Target, a toxin from Propionibacteriales (possibly a single domain of it): MFGSGVDPAGPTSYLGLVTEDPIVAPSALKHGLDEPEILHAYRNPVRIWHLGDGFTMIVGPNQSAIFLEIGYVDGDHVHVIVHAMRAREKFLR

Starting binder, a nanobody of 113 residues: DVQLQASGGGSVQAGGSLRLSCVASQNISPDVVPGWYRQVPGSQRERVALIVGGRTIYAGSVEGRFTISRDNAKNSIYLQMNNLKPEDSAVYYCRAIEEPDYWGQGTQVTVSS

Modelled complex:
């Protein structure tokens, strides 16, 4: 059972809000995920939480359908992924 | 719990410079994304500058005038603000971005014409 949030339409470059692929910050790599699986989950959100001050948490699957939690902040025309790990249970219910 | 303490705000005439400092109470992981945000009354806090790895990102309105930096040995994050304009007047907050986020208390910058 997933929590509330806006409908996950996913980021789209034609809206002018995000014009480049996201930047994966070093902090996003600390839990051992590789960049391709982080990006796969980022591009395929099933849940989105807008937590304020430009921070967004999403849950999405990697290429093996394992749910990851991905946290990012707004950059200038780009998202900066600062957090990524296998989704904790609090984000899956 | 990491606490961030920002300082260096004040009043300055347009065209002037200020340097903001933000000191952490404990060592900040080198992987953390440091940033400066600002807020005018009635608005949301807006991103001014971030450091992401070796890359810096600036709001368009400050690019070329502001420089963010960090000194890991001093657990400090800086914002050098040159050629200040009245529209730069705001409360400035440092932020260390991770899960969880850490925010400093604000420091007021007032730029008079």
């Amino acid at each position: 059972m997933f929590g509330s949030g806006v409908d996950p339409a996913g980021p789209t470059s034609y809206l002018g809000l995000v014009t480049e692929d996201p930047i994966v910050a070093p902090s996003a790599l600390k839990h051992g995920l590789d960049e391709p699986e982080i990006l796969h989950a980022y591009r395929n959100p099933v849940r989105i939480w807008h937590l304020g001050d430009g921070f967004t948490m999403i849950v999405g699957p990697n290429q093996s359908a394992i749910f990851l939690e991905i946290g990012y902040v707004d950059g200038d025309h780009v998202h900066v992924i600062v957090h990524a790990m296998r989704a904790r249970e609090k984000f899956l219910r | 719990d990491v606490q961030l303490q920002a300082s260096g705000g004040g009043s300055v005439q347009a065209g002037g410079s200020l340097r903001l400092s933000c000191v952490a109470s404990q060592n900040i992981s080198p992987d953390v994304v440091p940033g400066w945000y600002r807020q005018v009354p009635g608005s949301q806090r807006e991103r001014v500058a971030l450091i992401v790895g070796g890359r810096t990102i600036y709001a368009g309105s400050v690019e070329g005038r502001f420089t963010i930096s960090r000194d890991n040995a001093k657990n400090s994050i800086y914002l050098q603000m040159n050629n200040l304009k009245p529209e730069d007047s705001a409360v400035y907050y440092c932020r260390a971005i991770e899960e969880p986020d850490y925010w400093g208390q604000g420091t007021q910058v007032t730029v008079s014409s």

Residues are numbered sequentially along each chain, without an antibody numbering scheme. All structures and binding effects described here are predictions, and none has been measured.

The site spans helix, strand and loop residues of the target. In the binder's CDR1, D31 rests against target helix residues P26 and S27, with a backbone hydrogen bond to S27, and V33 meets strand residue V82. In CDR2, V52 covers target A25 and V80, R55 lies along I23, and I57 sits against the G75–D76 loop.

In CDR3, R95 hydrogen-bonds to the backbone of target D53, and I97 nestles among F55, V73 and V82. Binder E98 forms a salt bridge with target K30, while binder E99 lies against H83 and pairs with R88. From the framework, R45 forms a salt bridge with target D53, W103 leans on that same residue, and R47 hydrogen-bonds to the backbone of D74 and G75.

Each trial changes the reference, meaning the best design so far, and is compared with it. We begin with the starting binder as the reference.

Trial 1. With the reference as the baseline, D101E sharply lowers predicted affinity for the target. Binder D101, in CDR3, only grazes target F55, and the variant cannot be placed reliably on the target. Glutamate keeps the charge but adds a methylene group, so it may push a carboxylate into nonpolar surroundings. The light original contact does not explain so large a loss.

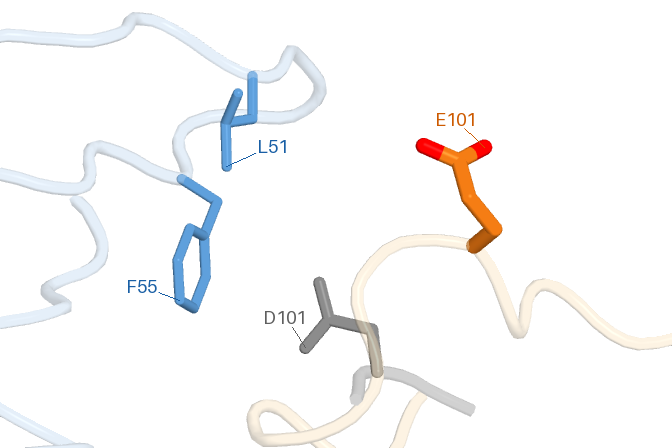
D101E overlaid on the reference pose near target L51 and F55, with the old side chain gray, the new one orange and target residues blue. Throughout, dashed lines are the polar contacts of just the one model drawn; the text counts only contacts that most of the models share.

Trial 2. Once D31L+I57V is introduced, the modelled interaction weakens greatly. Binder D31 lies against target P26 and S27, and binder I57 against G75 and D76, but the variant has no dependable pose. Leucine brings a bulkier, nonpolar group to the helix, while valine offers the loop one carbon less. Either could be responsible.

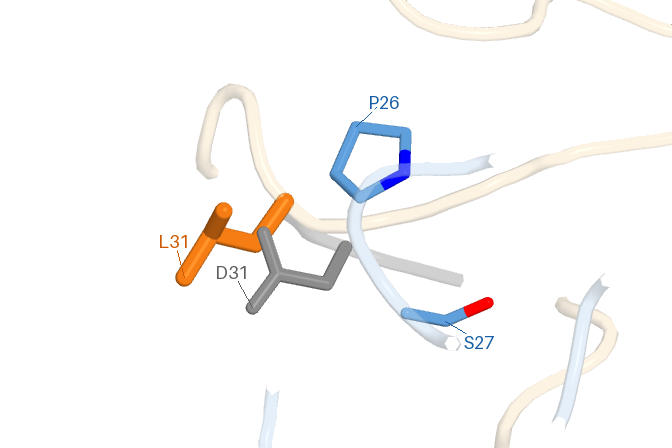
D31L beside target P26 and S27.

Trial 3. For L50I+E98L, the predicted outcome is a large loss of affinity, with no well-defined complex. Binder L50, in CDR2, brushes target V73, D74 and V80, and isoleucine moves its branch point closer to the backbone. Leucine at binder position 98 cannot keep the salt bridge to target K30. That is a plausible cost, though we cannot separate the two changes.

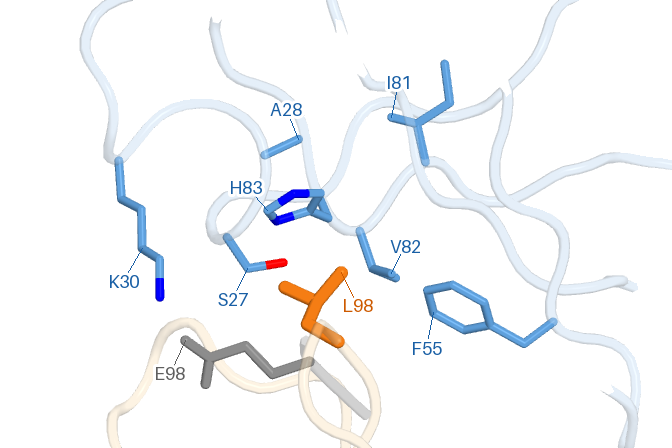
E98L overlaid on the reference pose, with target residues including S27, K30, V82 and H83.

Trial 4. In the predictions, E98D appears to boost binding. The shorter acid keeps the salt bridge with target K30, and the contacts that differ belong to its neighbour. Binder E99 gives up its salt bridge with target R88, settles against K30 and gains hydrogen bonds to H31 and H83. The benefit may therefore come from a small rearrangement of CDR3. E98D is carried into the reference.

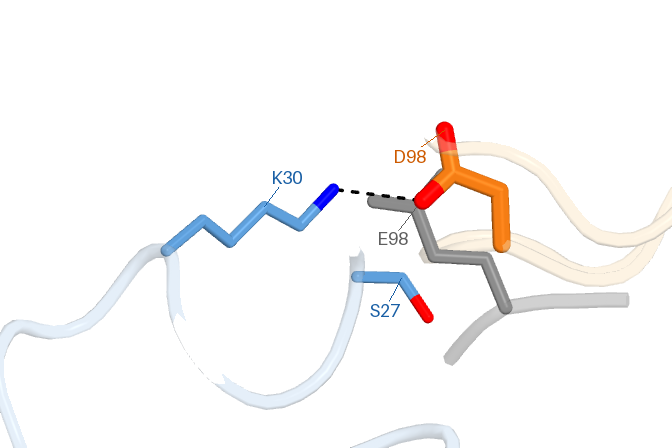
E98D with target S27 and K30.

Trial 5. Our calculations indicate that Y58H+R95Y strongly disfavors complex formation, leaving the binding mode uncertain. Binder Y58, in CDR2, has only a glancing contact with target D76, whereas binder R95 hydrogen-bonds to the backbone of D53. A rigid, neutral tyrosine is unlikely to reproduce arginine's interaction with this acidic loop, but the histidine may share the blame.

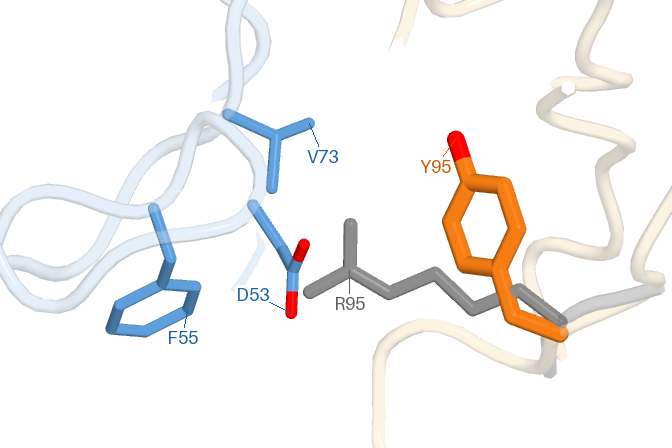
R95Y overlaid on the reference pose near target D53, F55 and V73.

Trial 6. As for E99F+D101S, the binder ends up with better predicted binding. Binder E99 lay against target K30 and H83 and hydrogen-bonded to H31 and H83. Phenylalanine trades those hydrogen bonds for a place among target L51, F55, M57, H83 and F91, a largely hydrophobic patch that suits an aromatic ring. Position 101 has no lasting target contact as either aspartate or serine.

Elsewhere, binder R55 gains a salt bridge with target E20, and the backbone hydrogen bond from binder D31 to target S27, seen in the starting design, returns. Burial of the ring is the likeliest source of the gain, although the serine may contribute. The reference now carries E98D+E99F+D101S.

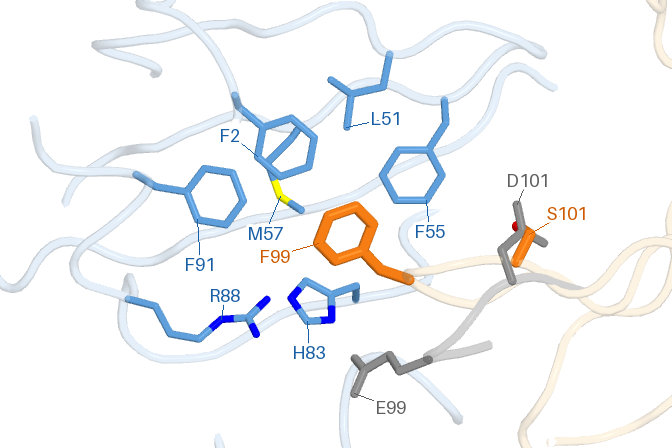
E99F+D101S with target residues including L51, F55, M57, H83 and F91.

Trial 7. Relative to this reference, V33K+L50F greatly lowers predicted affinity, and no reliable pose emerges. Binder V33 makes a nonpolar contact with target V82, where a long, charged lysine would probably fit poorly. Phenylalanine also adds bulk at binder position 50, beside target V73, D74 and V80. Charge burial and crowding are both possible causes.

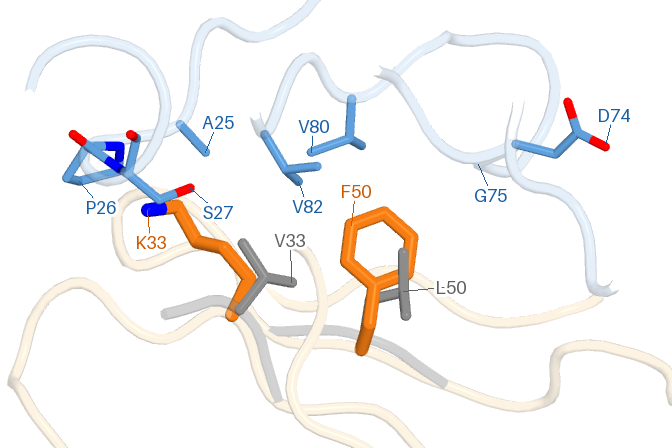
V33K+L50F overlaid on the reference pose, with target residues including A25, D74, V80 and V82.

Trial 8. With I28L in place, the computed interaction weakens markedly. Neither side chain at this CDR1 position stays in contact with the target. Yet binder D31 loses its contact with target P26, and binder F99 loses F91. One inference is that I28 supports the shape of the binding loops, so even an exchange between isomers can matter away from the interface.

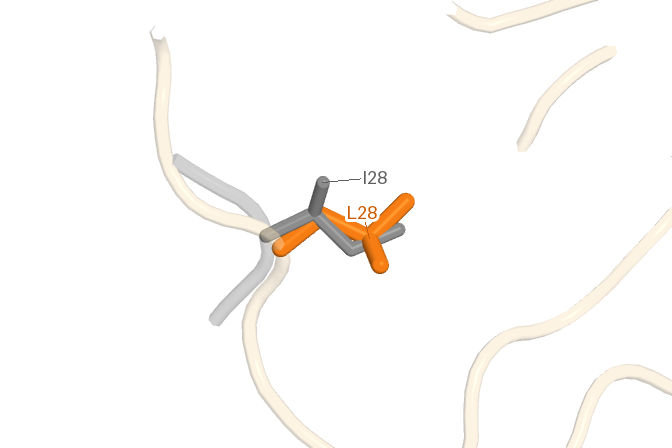
I28L, with no target residue close enough to be drawn.

Trial 9. For Y58N+F99S, the prediction is a loss of affinity. Binder N58 skims target D76 much as tyrosine does. Serine at binder position 99 still meets target F55 and H83 but no longer reaches L51, M57 or F91. A close approach of like charges, binder E63 and target D76, also disappears without rescuing the variant. The result is consistent with a useful role for the F99 ring, though it does not isolate that role.

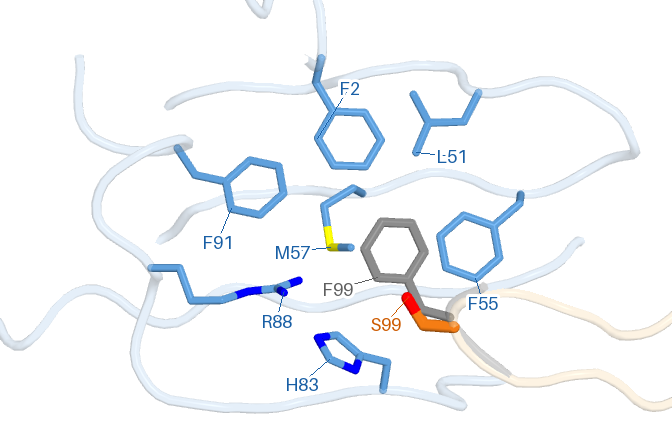
F99S with target residues including L51, F55, M57, H83 and F91.

Trial 10. In the models, I97P appears to compromise binding severely. Binder I97 fits against target V73 and V82, and with proline the complex is no longer well defined. Proline has less nonpolar reach, lacks a backbone NH and restricts the loop's geometry. The cost could come from lost packing, a distorted CDR3 or both.

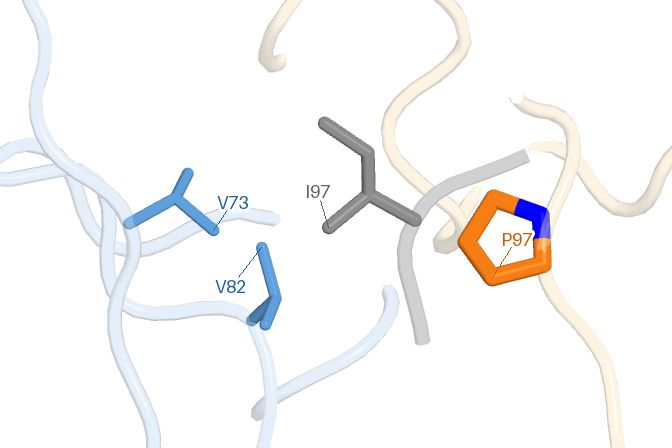
I97P overlaid on the reference pose beside target V73 and V82.

Trial 11. The calculations indicate that D98E is about neutral toward complex formation, and the reference keeps D98. Both acids form the salt bridge with target K30. Why does reversing trial 4 cost so little? Perhaps the earlier gain worked through binder E99, which is now phenylalanine. The value of a change can depend on its neighbours.

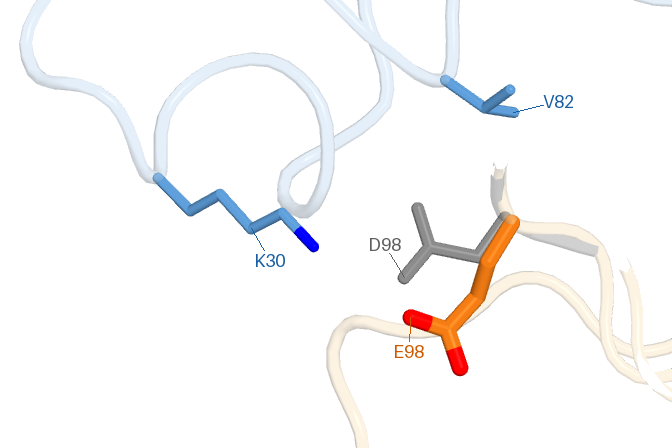
D98E with target K30 and V82.

Trial 12. Given V52S+D98G, the binder is expected to bind far worse. Binder V52 fits against target I23, A25 and V80, whereas the small, polar serine only skims residues I23 through P26. Glycine at binder position 98 loses the K30 salt bridge and merely grazes target S27 and V82.

The whole pose shifts. Binder V33 moves from target V82 to A25, R47 switches a backbone hydrogen bond from D74 to V78, I57 picks up I23, and R45 loses its salt bridge with D53. This suggests that one or both of the changed residues help hold the binder in register.

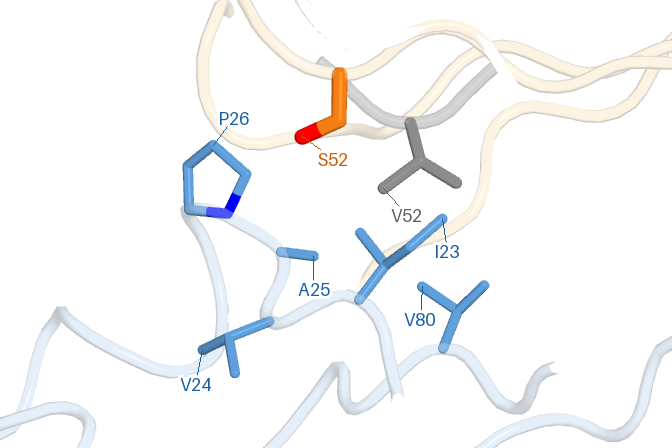
V52S with target I23, V24, A25, P26 and V80.

Trial 13. Against the reference, V33D+Y58T steeply lowers predicted affinity, and the variant finds no convincing placement. Aspartate puts a charge where binder V33 meets target V82, and threonine removes the ring that brushes target D76. Together with trial 7, this suggests that position 33 tolerates neither sign of charge, though both trials include a second change.

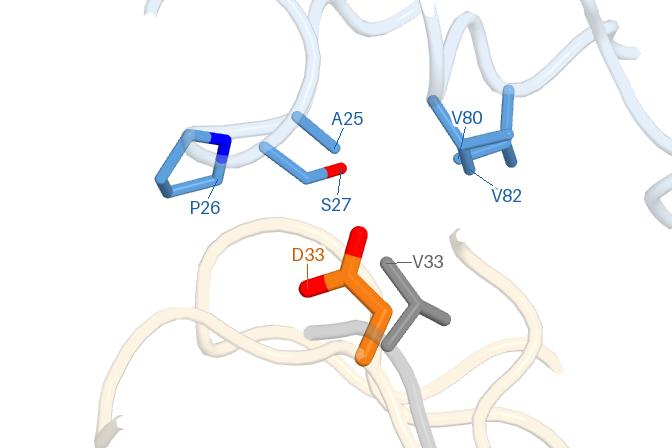
V33D overlaid on the reference pose near target A25, P26, S27, V80 and V82.

Trial 14. Once I57G+I97L is introduced, the predicted interaction becomes much weaker and the pose uncertain. Glycine removes the binder side chain that rests on target G75 and D76, and may loosen CDR2. Leucine keeps position 97 hydrophobic but presents a different shape to target V73 and V82. We cannot tell whether leucine alone would be tolerated.

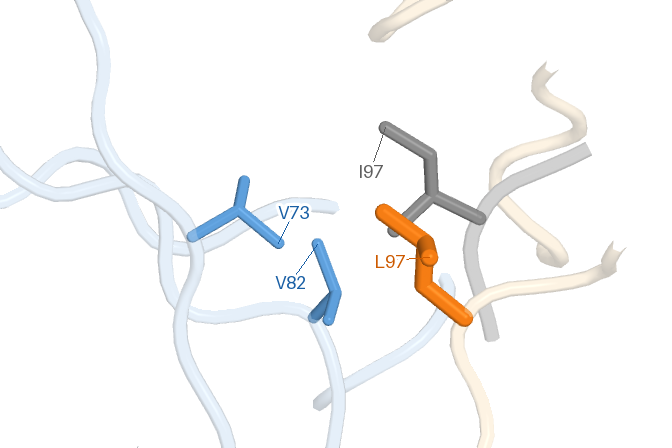
I97L beside target V73 and V82.

Trial 15. For R55M+Y58F, the computed outcome is a large loss of affinity. Methionine at binder position 55 keeps the contact with target I23 but cannot form the salt bridge with E20. Binder F58, lacking tyrosine's hydroxyl, still grazes target D76. Binder R45 also loses its salt bridge with target D53. The missing charge pairs offer a likely explanation, although neither change is tested alone.

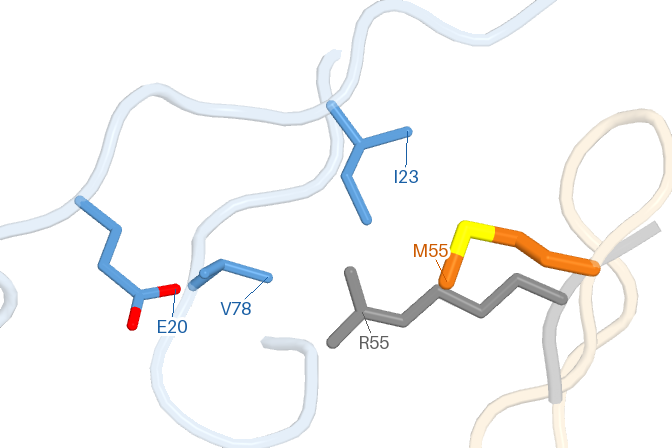
R55M with target E20, I23 and V78.

Trial 16. In the predictions, D31A+I57V appears to compromise binding. Binder A31 keeps the contact with target P26 and the backbone hydrogen bond to S27, which needs no particular side chain, but no longer packs against S27. Binder V57 still meets target G75 and D76, while binder R55 loses its salt bridge with E20. The loss is milder than in trial 2, hinting that alanine fits position 31 better than leucine, but the two trials use different references.

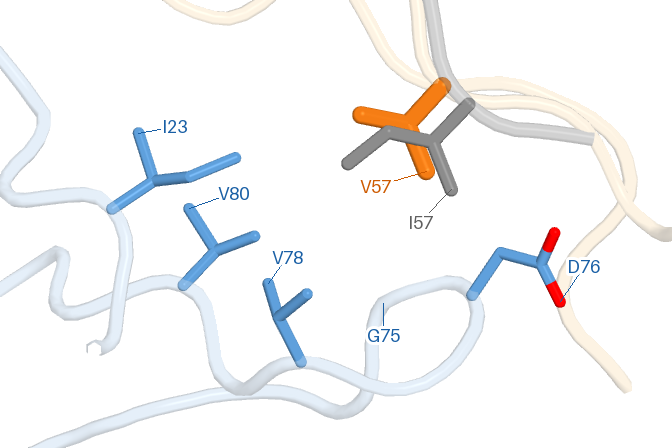
I57V with target I23, G75, D76, V78 and V80.

Trial 17. Our calculations indicate that I57F+P100K strongly disfavors the complex, with no trustworthy pose. Phenylalanine may be too bulky where binder I57 meets target G75 and D76. Binder P100 has no persistent target contact, but replacing it with lysine may relax CDR3 immediately beside F99. Either effect could account for the loss.

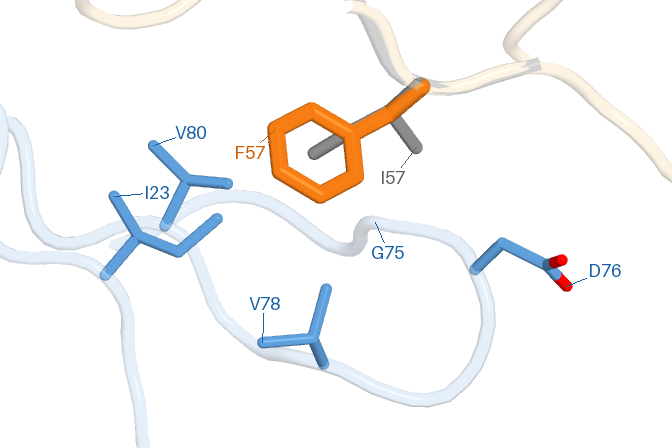
I57F overlaid on the reference pose near target I23, G75, D76, V78 and V80.

The best design overall is the one from trial 6, carrying E98D+E99F+D101S. It has a confidently modelled interface and is predicted to bind far better than the starting binder.

Its sequence is: DVQLQASGGGSVQAGGSLRLSCVASQNISPDVVPGWYRQVPGSQRERVALIVGGRTIYAGSVEGRFTISRDNAKNSIYLQMNNLKPEDSAVYYCRAIDFPSYWGQGTQVTVSS

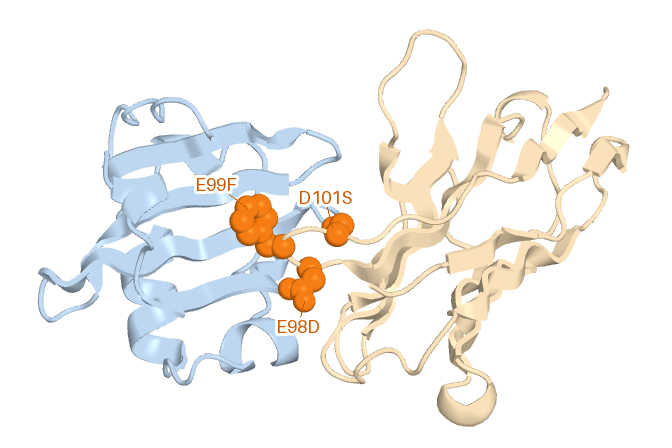
The whole final complex, with the target pale blue, the binder pale orange and the side chains that differ from the start as orange spheres.

What does this target want from a binder? The predictions favor a hydrophobic centre, with an aromatic ring at binder position 99 against target L51, F55, M57, H83 and F91, and isoleucine at 97 against V73 and V82. Compact nonpolar residues suit binder positions 33, 52 and 57, where the best design keeps valine, valine and isoleucine.

Around that centre, the models favor complementary charges: an acid at binder position 98 for target K30, of either length when F99 is present, and arginine at 55 for E20 and I23. They also retain binder D31 at the target helix, R95 at the D53 loop and a small serine at 101. Framework residues R45, R47 and W103 contact the target loops, but no trial changes them.

The predictions argue against proline at binder position 97, leucine at 28 and, at least in the starting design, glutamate at 101. With less certainty, because the changes come in pairs, they also discourage charge at 33, loss of charge at 55, 95 or 98, and replacing L50, I57 or Y58. Even a residue with little or no target contact may be holding the modelled interface in shape.